Antibody variants against an Amycolatopsis carrier domain

The target is a carrier domain-containing protein from Amycolatopsis: MSIDEFLEIVARECGLYLTQDDLRTDFDQLPRWDSFHLLKLLSAFEAATGRPLSATRFLESRSLADLHAQVGTTE

The starting antibody Fv, with its heavy (H:) and light (L:) chains each numbered sequentially, is: VH: EVQLVESGGGLVQPGGSLRLSCAASGYTFSSYIINWVRQAPGKGLEWVGDIIIKTGVENYNQNFKDRFTISRDKSKNTAYLQMNSLRAEDTAVYYCARFDFFGRFAGKNNYWGQGTLVTVSS VL: DIQMTQSPSSLSASVGDRVTITCRASESISGSKNNYLNWFQQKPGKAPKLLIYSASKLQSGVPSRFSGSGSGTDFTLTISSLQPEDFATYYCHQFLYPPGAFGQGTKVEIK

In silico complex, binder last:
């Protein structure tokens, strides 16, 4: 999944127009980030990729880059 | 070259309706967001709302949510602003704009149309 | 919604003056790597023009006398030596959520 597609899904589901520059920013340093966004994104990324993703790994994630790595995995 | 062209402005009576069009060219329309921004005479810029073209998800300035509707037709590369129950204070130049909020060049790329004037007067 | 407040609403200045315009967001619009704020210039009868993106980054083709600074909630546009073509209205614009909020504008007039 491209970074542009990833961030578009974040914008759609969370209403936050975050940029590539903040991909590695810890969630607690992102403006308006709410930890409940992770559940919305898990569902949206499962739909976008057509495969199940780990809720446990999503909840352990600390940045958007951690999430992108999980949805960008081939195999 | 990216171009945005607004049309459909004109004179309308209070209580009337008007639909503005924003014709886009020079890029893949479905990959971006279109914004509507207005400016009343002698006043500042006021964001009206946007639409994510790919999904059709709309966001509005709450001042307009009940009277204005943003839509698009991907086959015509066109976004629309439907304005209902128009009031004198809606008199403004209306711009459509592509603000690139995602990706490598987010925040940097922006493209504006020339604007179309809407006058609400009896 | 994030509210953007500019100060001053207008100012009069002479060619060569240093001009400072401030913009305050009602809540933080910064991550650790990006400030979700742009500065625009608008001349009468024209669409706005982007000057500064991400609070401090100069747009291509914009003179180096323009600079931006700030983070979190407080941001500043500076014109180091005002030129005749700089008499215009300036807007800050936050693009984090919802991505359209503009400040009310600062009109810079010739003294």
């Amino acid at each position: 999944m491209s970074i542009d597609e990833f961030l578009e899904i974040v914008a759609r589901e969370c209403g936050l127009y975050l940029t590539q520059d903040d991909l590695r920013t810890d969630f607690d340093q992102l403006p308006r980030w709410d930890s409940f966004h992770l559940l919305k994104l898990l569902s949206a990324f499962e739909a976008a990729t057509g495969r199940p993703l780990s809720a446990t790994r999503f909840l352990e994630s600390r940045s958007l880059a951690d999430l992108h790595a999980q949805v960008g995995t081939t195999e | 070259e990216v171009q945005l062209v607004e049309s459909g402005g004109g004179l309308v009576q209070p209580g009337g309706s008007l639909r503005l069009s924003c014709a886009a060219s020079g890029y893949t329309f479905s990959s971006y967001i279109i914004n509507w921004v207005r400016q009343a005479p002698g006043k500042g810029l006021e964001w009206v709302g946007d639409i994510i073209i790919k999904t059709g998800v709309e966001n509005y300035n709450q001042n307009f949510k009940d009277r204005f509707t943003i839509s698009r037709d991907k086959s015509k590369n066109t976004a629309y602003l439907q304005m209902n129950s128009l009031r004198a204070e809606d008199t403004a130049v209306y711009y459509c704009a592509r603000f690139d909020f995602f990706g490598r060049f987010a925040g940097k790329n922006n493209y504006w149309g020339q604007g179309t004037l809407v006058t609400v007067s009896s | 919604d994030i509210q953007m407040t500019q100060s001053p609403s207008s100012l009069s200045a002479s060619v060569g003056d240093r001009v400072t315009i401030t913009c305050r967001a009602s809540e933080s619009i910064s991550g650790s790597k990006n400030n979700y704020l742009n500065w625009f210039q608008q001349k009468p009868g024209k669409a706005p023009k982007l000057l500064i993106y991400s609070a401090s980054k100069l747009q291509s083709g914009v003179p180096s006398r323009f600079s931006g600074s700030g983070s979190g909630t407080d941001f500043t546009l500076t014109i180091s030596s005002l030129q005749p073509e700089d008499f215009a209205t300036y807007y800050c614009h936050q693009f984090l959520y919802p991505p359209g909020a503009f400040g009310q504008g600062t009109k810079v007039e010739i003294k």

All structures and binding outcomes here are computer predictions, and none has been measured.

The first mutant, L:p.Pro99Trp, is predicted to diminish binding severely. L:Pro99, in CDR-L3, rests against target Tyr17, and with tryptophan there the complex cannot be modelled reliably. The swap removes a backbone constraint and adds a bulky ring, and either could disturb the loop. The starting antibody remains the working design.

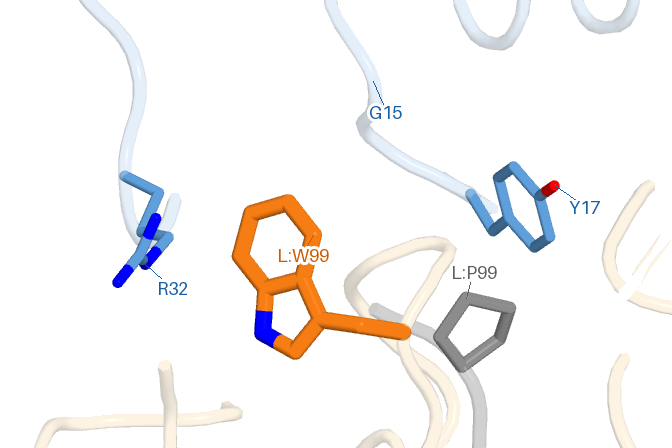
L:p.Pro99Trp is laid onto the earlier pose near target Gly15, Tyr17 and Arg32, with the old side chain gray, the new one orange and target residues blue. These views use one predicted model apiece and draw its polar contacts as dashes; the description keeps to bonds found in a majority of the models.

With L:p.Gly31Leu/L:p.Tyr97Phe, predicted affinity rises. In CDR-L1, the glycine only grazes the target, whereas leucine lies against Asp22 and Leu30. In CDR-L3, dropping the hydroxyl keeps the ring on target Leu16 and Arg32 and trades Gly15 for Pro31. More nonpolar packing on these target loops plausibly outweighs a lost backbone hydrogen bond between L:Ser32 and Asp22, though the swaps' shares cannot be separated. Both enter the working design.

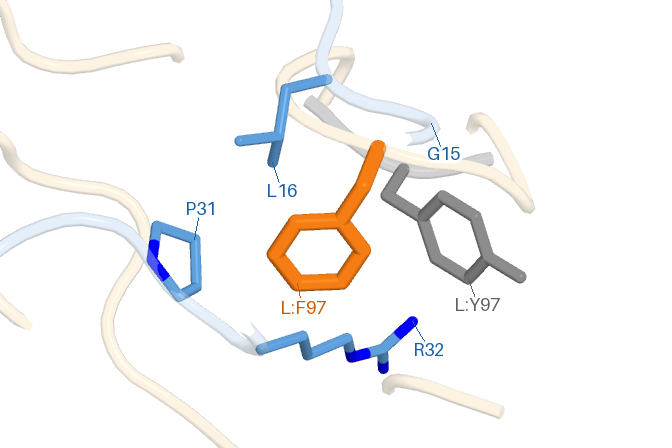
L:p.Tyr97Phe is shown with target Gly15, Leu16, Pro31 and Arg32.

The mutant H:p.Ile52Met/H:p.Val57Ile/L:p.Gly100Pro is predicted to boost binding. In CDR-H2, methionine touches the target's first helix at Glu8, as isoleucine did, while the longer H:Ile57 reaches Glu8 as well as Arg12. In CDR-L3, proline replaces a glycine that had no lasting contact and settles against target Tyr17, perhaps stiffening the loop too. All three are carried forward, with the credit undivided.

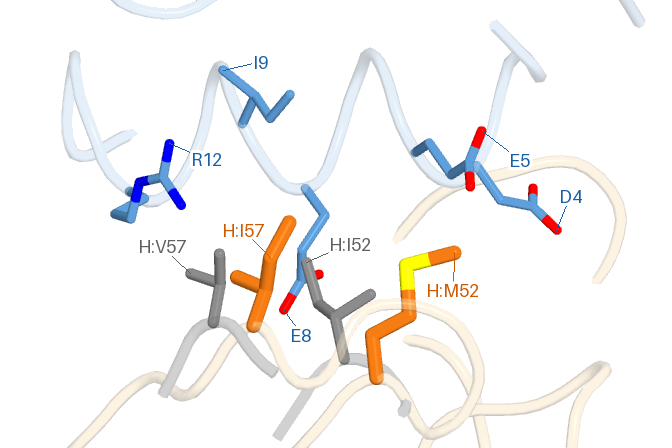
H:p.Ile52Met/H:p.Val57Ile is shown near target Asp4, Glu5, Glu8, Ile9 and Arg12, with the old binder laid onto the new pose.

Predicted affinity falls steeply with L:p.Phe97Pro. The phenylalanine covers target Leu16, Pro31 and Arg32, and the mutant yields no trustworthy model of the complex. Proline probably cannot replace that broad aromatic surface, and it may also bend CDR-L3 out of shape. L:Phe97 stays.

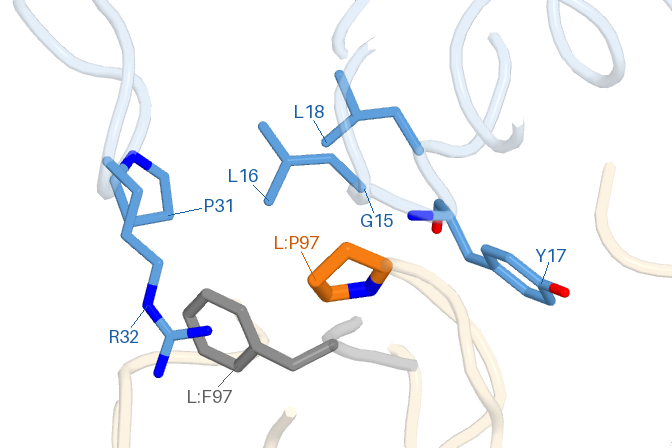
L:p.Phe97Pro is laid onto the earlier pose beside target Leu16, Pro31 and Arg32.

One position along, L:p.Pro98Val scores above the working design in predicted binding. Valine retains the proline's contacts with target Gly15 and Tyr17 and adds a main-chain hydrogen bond to Gly15. Proline has no amide hydrogen to donate, so restoring one likely lets CDR-L3 pair more fully with the target loop. The working design takes the valine.

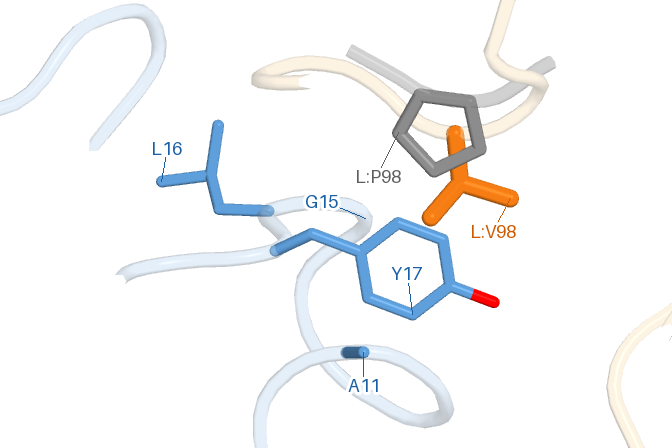
L:p.Pro98Val is shown with target Ala11, Gly15, Leu16 and Tyr17.

In CDR-H3, H:p.Phe101Leu/H:p.Phe102Pro leaves predicted affinity essentially unchanged. H:Phe101 only brushes target Thr19, but H:Phe102 lies on Leu7, Glu8 and Tyr17, and neither replacement holds a persistent contact. Since that packing can go at no evident cost, these rings seem to contribute little. The swaps are not adopted.

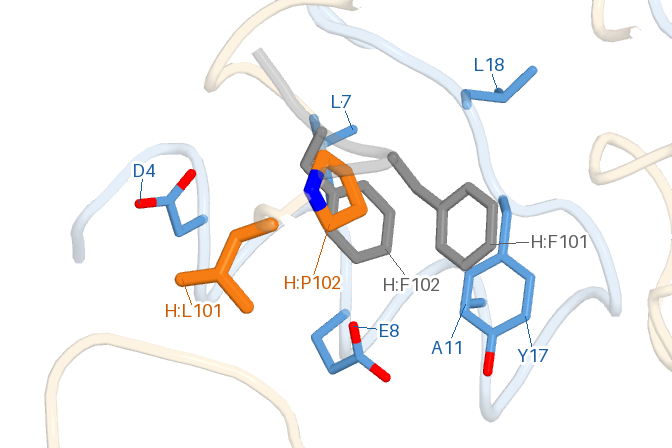
H:p.Phe101Leu/H:p.Phe102Pro is shown near target Leu7, Glu8, Ala11 and Tyr17.

The swap H:p.Glu58Thr makes no appreciable difference to predicted binding. Glutamate and threonine alike sit at the fringe of the interface in CDR-H2, hardly reaching target Arg12, so removing the charge presumably costs no useful pairing. H:Glu58 is retained.

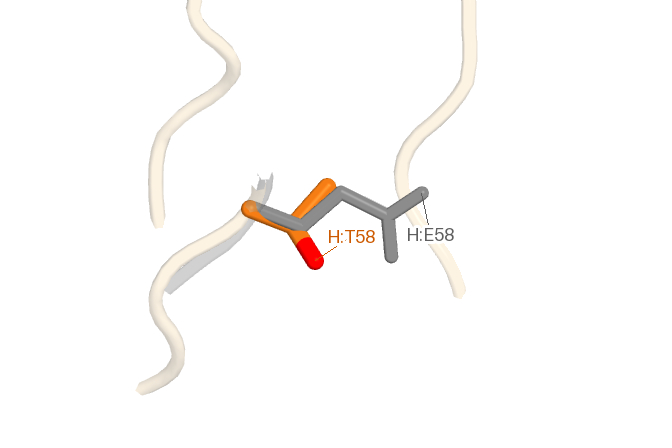
H:p.Glu58Thr is shown with no target residue near enough to draw.

Predicted affinity holds level with H:p.Phe102Tyr. The tyrosine stays on target Tyr17 but gives up Leu7 and Glu8, and its hydroxyl finds no hydrogen bond on the target. As with proline here, contact with the helix appears dispensable. The working design keeps phenylalanine.

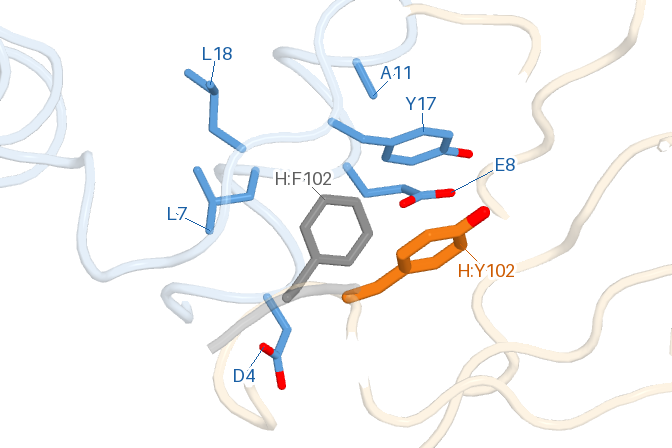
H:p.Phe102Tyr is shown near target Leu7, Glu8, Ala11 and Tyr17.

For H:p.Arg104Lys/L:p.Leu31Asn, predicted affinity decreases sharply. The CDR-H3 arginine is marginal in this pose, just reaching target Gln20, and lysine is equally marginal near Asp21. L:Asn31 exchanges leucine's packing on target Asp22 for a hydrogen bond, and H:Met52 loses its hold on Asp4 and Glu5. An exposed hydrogen bond may be poor compensation for nonpolar contact, but the lysine could also be responsible. Neither swap is kept.

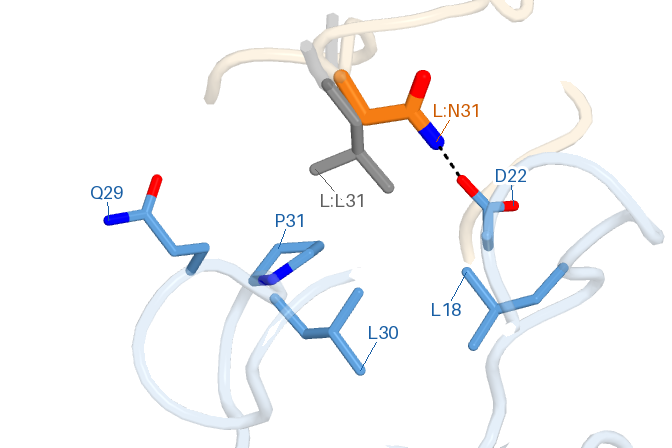
L:p.Leu31Asn is shown with target Leu18, Asp22, Gln29, Leu30 and Pro31.

On its own, L:p.Leu31Phe scores far below the working design in predicted binding. The ring actually touches more of the target, adding Leu18, Thr25, Leu30 and Pro31 to Asp22. However, nearby L:Tyr36 loses both its packing on Leu18 and its hydrogen bond to the Thr19 backbone. The likely reading is that phenylalanine wedges in at the expense of a more valuable neighbour, so leucine stays.

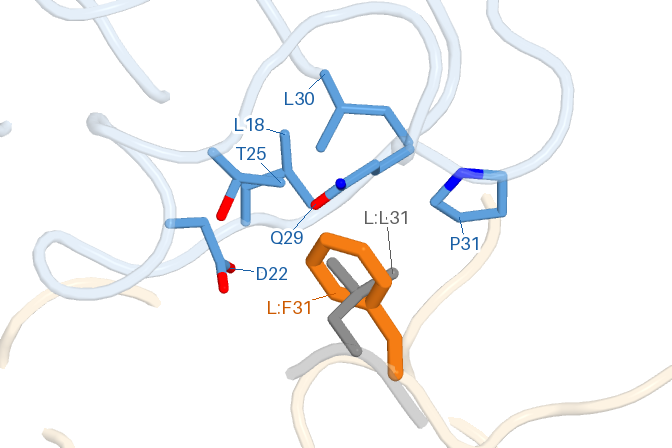
L:p.Leu31Phe is shown among target Leu18, Asp22, Thr25, Leu30 and Pro31.

The combination H:p.Thr55Ser/L:p.Leu96Tyr/L:p.Phe97Tyr is predicted to diminish binding. In CDR-H2, serine replaces threonine's packing on target Glu5 with a hydrogen bond to Glu8. In CDR-L3, L:Tyr96 keeps leucine's Leu16 contact and main-chain bond to Tyr17, reaches Leu18 and Pro31, and hydrogen bonds to the Pro31 backbone. L:Tyr97 shifts from Pro31 back to Gly15, while H:Met52 leaves Asp4 and Glu5. These contacts do not clearly explain the decline or identify its source. The working design stands.

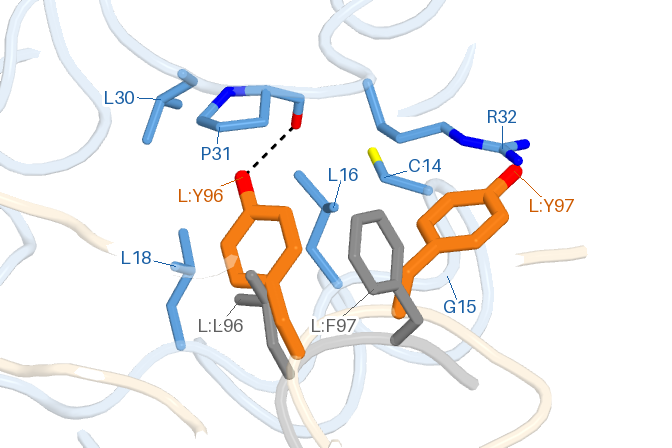
L:p.Leu96Tyr/L:p.Phe97Tyr is shown with target Gly15, Leu16, Leu18, Pro31 and Arg32.

With H:p.Met52Ser, predicted affinity increases. Methionine lies across target Asp4, Glu5 and Glu8, an acidic helix face ill suited to a greasy side chain. Serine instead hydrogen bonds to Glu8, as H:Thr55 now does too, and H:Asp50 no longer sits close to that like charge. H:Asn59 loses its own bond to Glu8, but on balance a small hydroxyl seems the better partner for the carboxylate. Serine joins the working design.

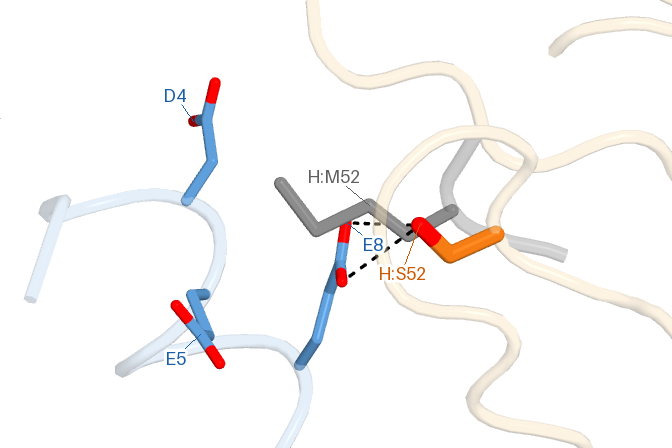
H:p.Met52Ser is shown facing target Asp4, Glu5 and Glu8.

Predicted affinity falls a long way with L:p.Leu96Trp. The main-chain bond to target Tyr17 survives, but the side chain abandons Leu16 for Leu18 and Pro31. Across the interface, H:Arg104 loses the salt bridge to Asp4 and hydrogen bond to Gln20 that it makes in the working design, and H:Phe102 loses a main-chain bond to Gln20. A large ring here may shift the whole antibody, and the earlier mutant carrying tyrosine is compatible with a size limit. L:Leu96 stays.

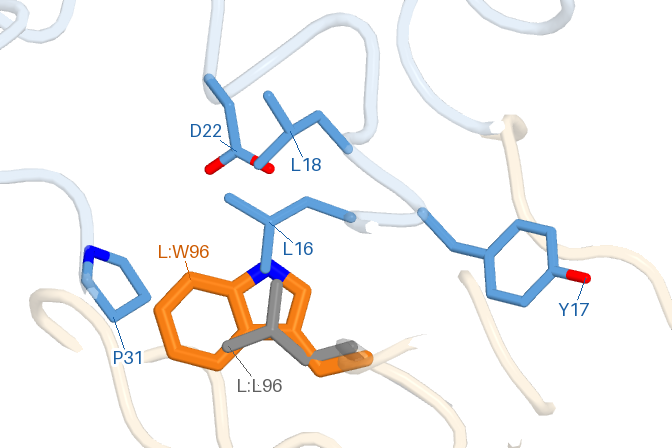
L:p.Leu96Trp is shown with target Leu16, Tyr17, Leu18, Asp22 and Pro31.

The mutant H:p.Phe101Gln scores about level with the working design in predicted binding. The phenylalanine touches target Tyr17 in the current pose, and glutamine does the same, while contacts elsewhere come and go. Together with the leucine tried earlier, this suggests the position needs no aromatic ring. The swap is not carried forward.

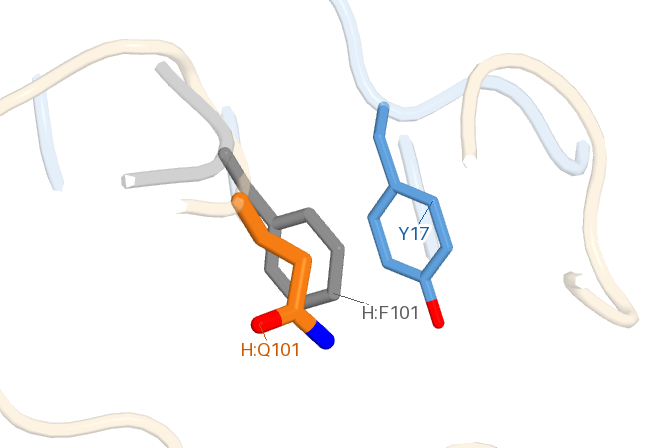
H:p.Phe101Gln is shown beside target Tyr17.

With H:p.Thr55His, predicted affinity is little changed. Histidine preserves threonine's hydrogen bond to target Glu8 and contact with Glu5, and spreads onto Asp4 and Glu8. That extra surface may be offset by losses elsewhere, including the H:Asn59 bond to Tyr17 and the H:Arg104 bond to Gln20. Threonine remains.

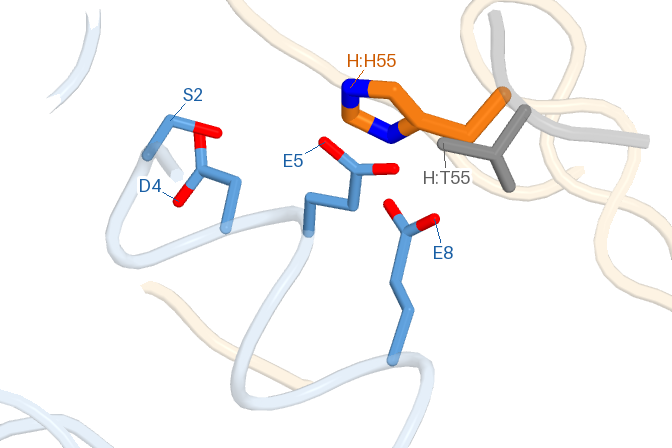
H:p.Thr55His is shown with target Ser2, Asp4, Glu5 and Glu8.

The swap H:p.Asn59Asp is predicted to diminish binding. This CDR-H2 asparagine hydrogen bonds to target Tyr17, whereas aspartate only skims Arg12, and H:Thr55 and H:Ile57 lose packing on the helix. The previous mutant shed the same Tyr17 bond without penalty, so the likelier problem is added negative charge near an acidic helix. The working design keeps asparagine.

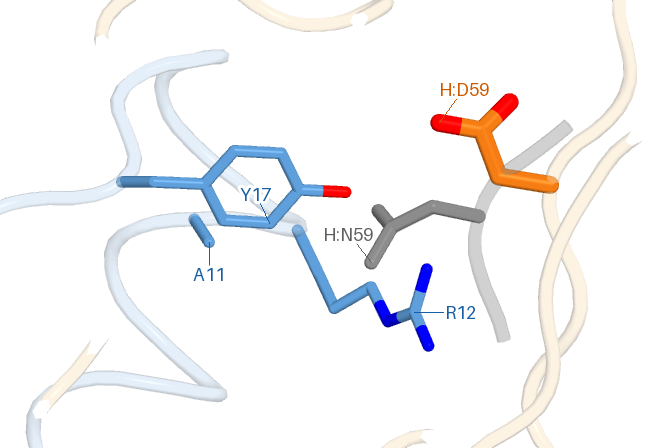
H:p.Asn59Asp is shown with target Ala11, Arg12 and Tyr17.

For L:p.Asn34Gly/L:p.Phe95Gly/L:p.Leu96Glu, predicted affinity decreases drastically, and no dependable bound arrangement emerges. Beforehand, L:Asn34 in CDR-L1 hydrogen bonds to and rests on target Thr19, L:Phe95 scarcely meets Tyr17, and L:Leu96 sits on Leu16 with its backbone bonded to Tyr17. The glycines could loosen both loops, and glutamate would put a charge against a hydrophobic patch, but the effects cannot be disentangled. None is kept.

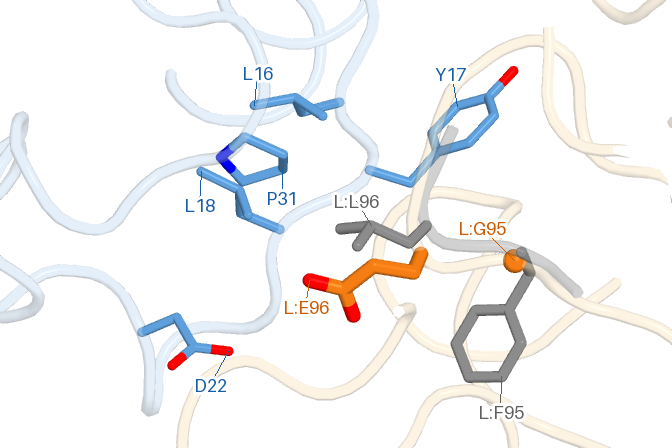
L:p.Phe95Gly/L:p.Leu96Glu is laid onto the earlier pose near target Leu16, Tyr17, Leu18 and Pro31.

The best design overall carries H:p.Ile52Ser/H:p.Val57Ile/L:p.Gly31Leu/L:p.Tyr97Phe/L:p.Pro98Val/L:p.Gly100Pro. It scores far above the start in predicted binding, and its interface is modelled with confidence.

Its sequence is: VH: EVQLVESGGGLVQPGGSLRLSCAASGYTFSSYIINWVRQAPGKGLEWVGDISIKTGIENYNQNFKDRFTISRDKSKNTAYLQMNSLRAEDTAVYYCARFDFFGRFAGKNNYWGQGTLVTVSS VL: DIQMTQSPSSLSASVGDRVTITCRASESISLSKNNYLNWFQQKPGKAPKLLIYSASKLQSGVPSRFSGSGSGTDFTLTISSLQPEDFATYYCHQFLFVPPAFGQGTKVEIK

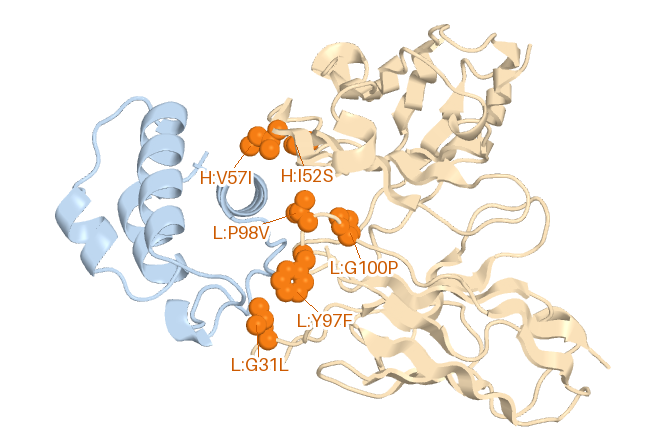
The whole final complex shows the target in pale blue, the binder in pale orange and side chains that differ from the start as orange spheres.

The predictions favor a binder that grips the target loop from Gly15 to Thr19, chiefly through CDR-L3. That means main-chain hydrogen bonds from L:Leu96 to Tyr17 and from L:Val98 to Gly15, a medium aliphatic side chain at L:96, and an aromatic ring at L:97 over Leu16, Pro31 and Arg32. Proline is preferred to tryptophan at L:99 and is accommodated at L:100, against Tyr17. In CDR-L1, leucine is the favored residue at L:31, leaving L:Tyr36 free to bond to target Thr19 and Asp22, with L:Asn34 alongside.

On the target's acidic helix, the predictions favor small or neutral hydrogen-bond donors: serine at H:52 and threonine or histidine at H:55 for Glu8, with H:Ile57 packing alongside and asparagine kept at H:59. Positions H:58, H:101 and H:102 tolerate the changes tried. The modelled liabilities are bulky rings at L:31, L:96 and L:99, proline at L:97 or L:98, and added negative charge at H:59. Extra contact is not enough for a predicted gain, particularly when it displaces hydrogen bonds that neighbouring residues already make.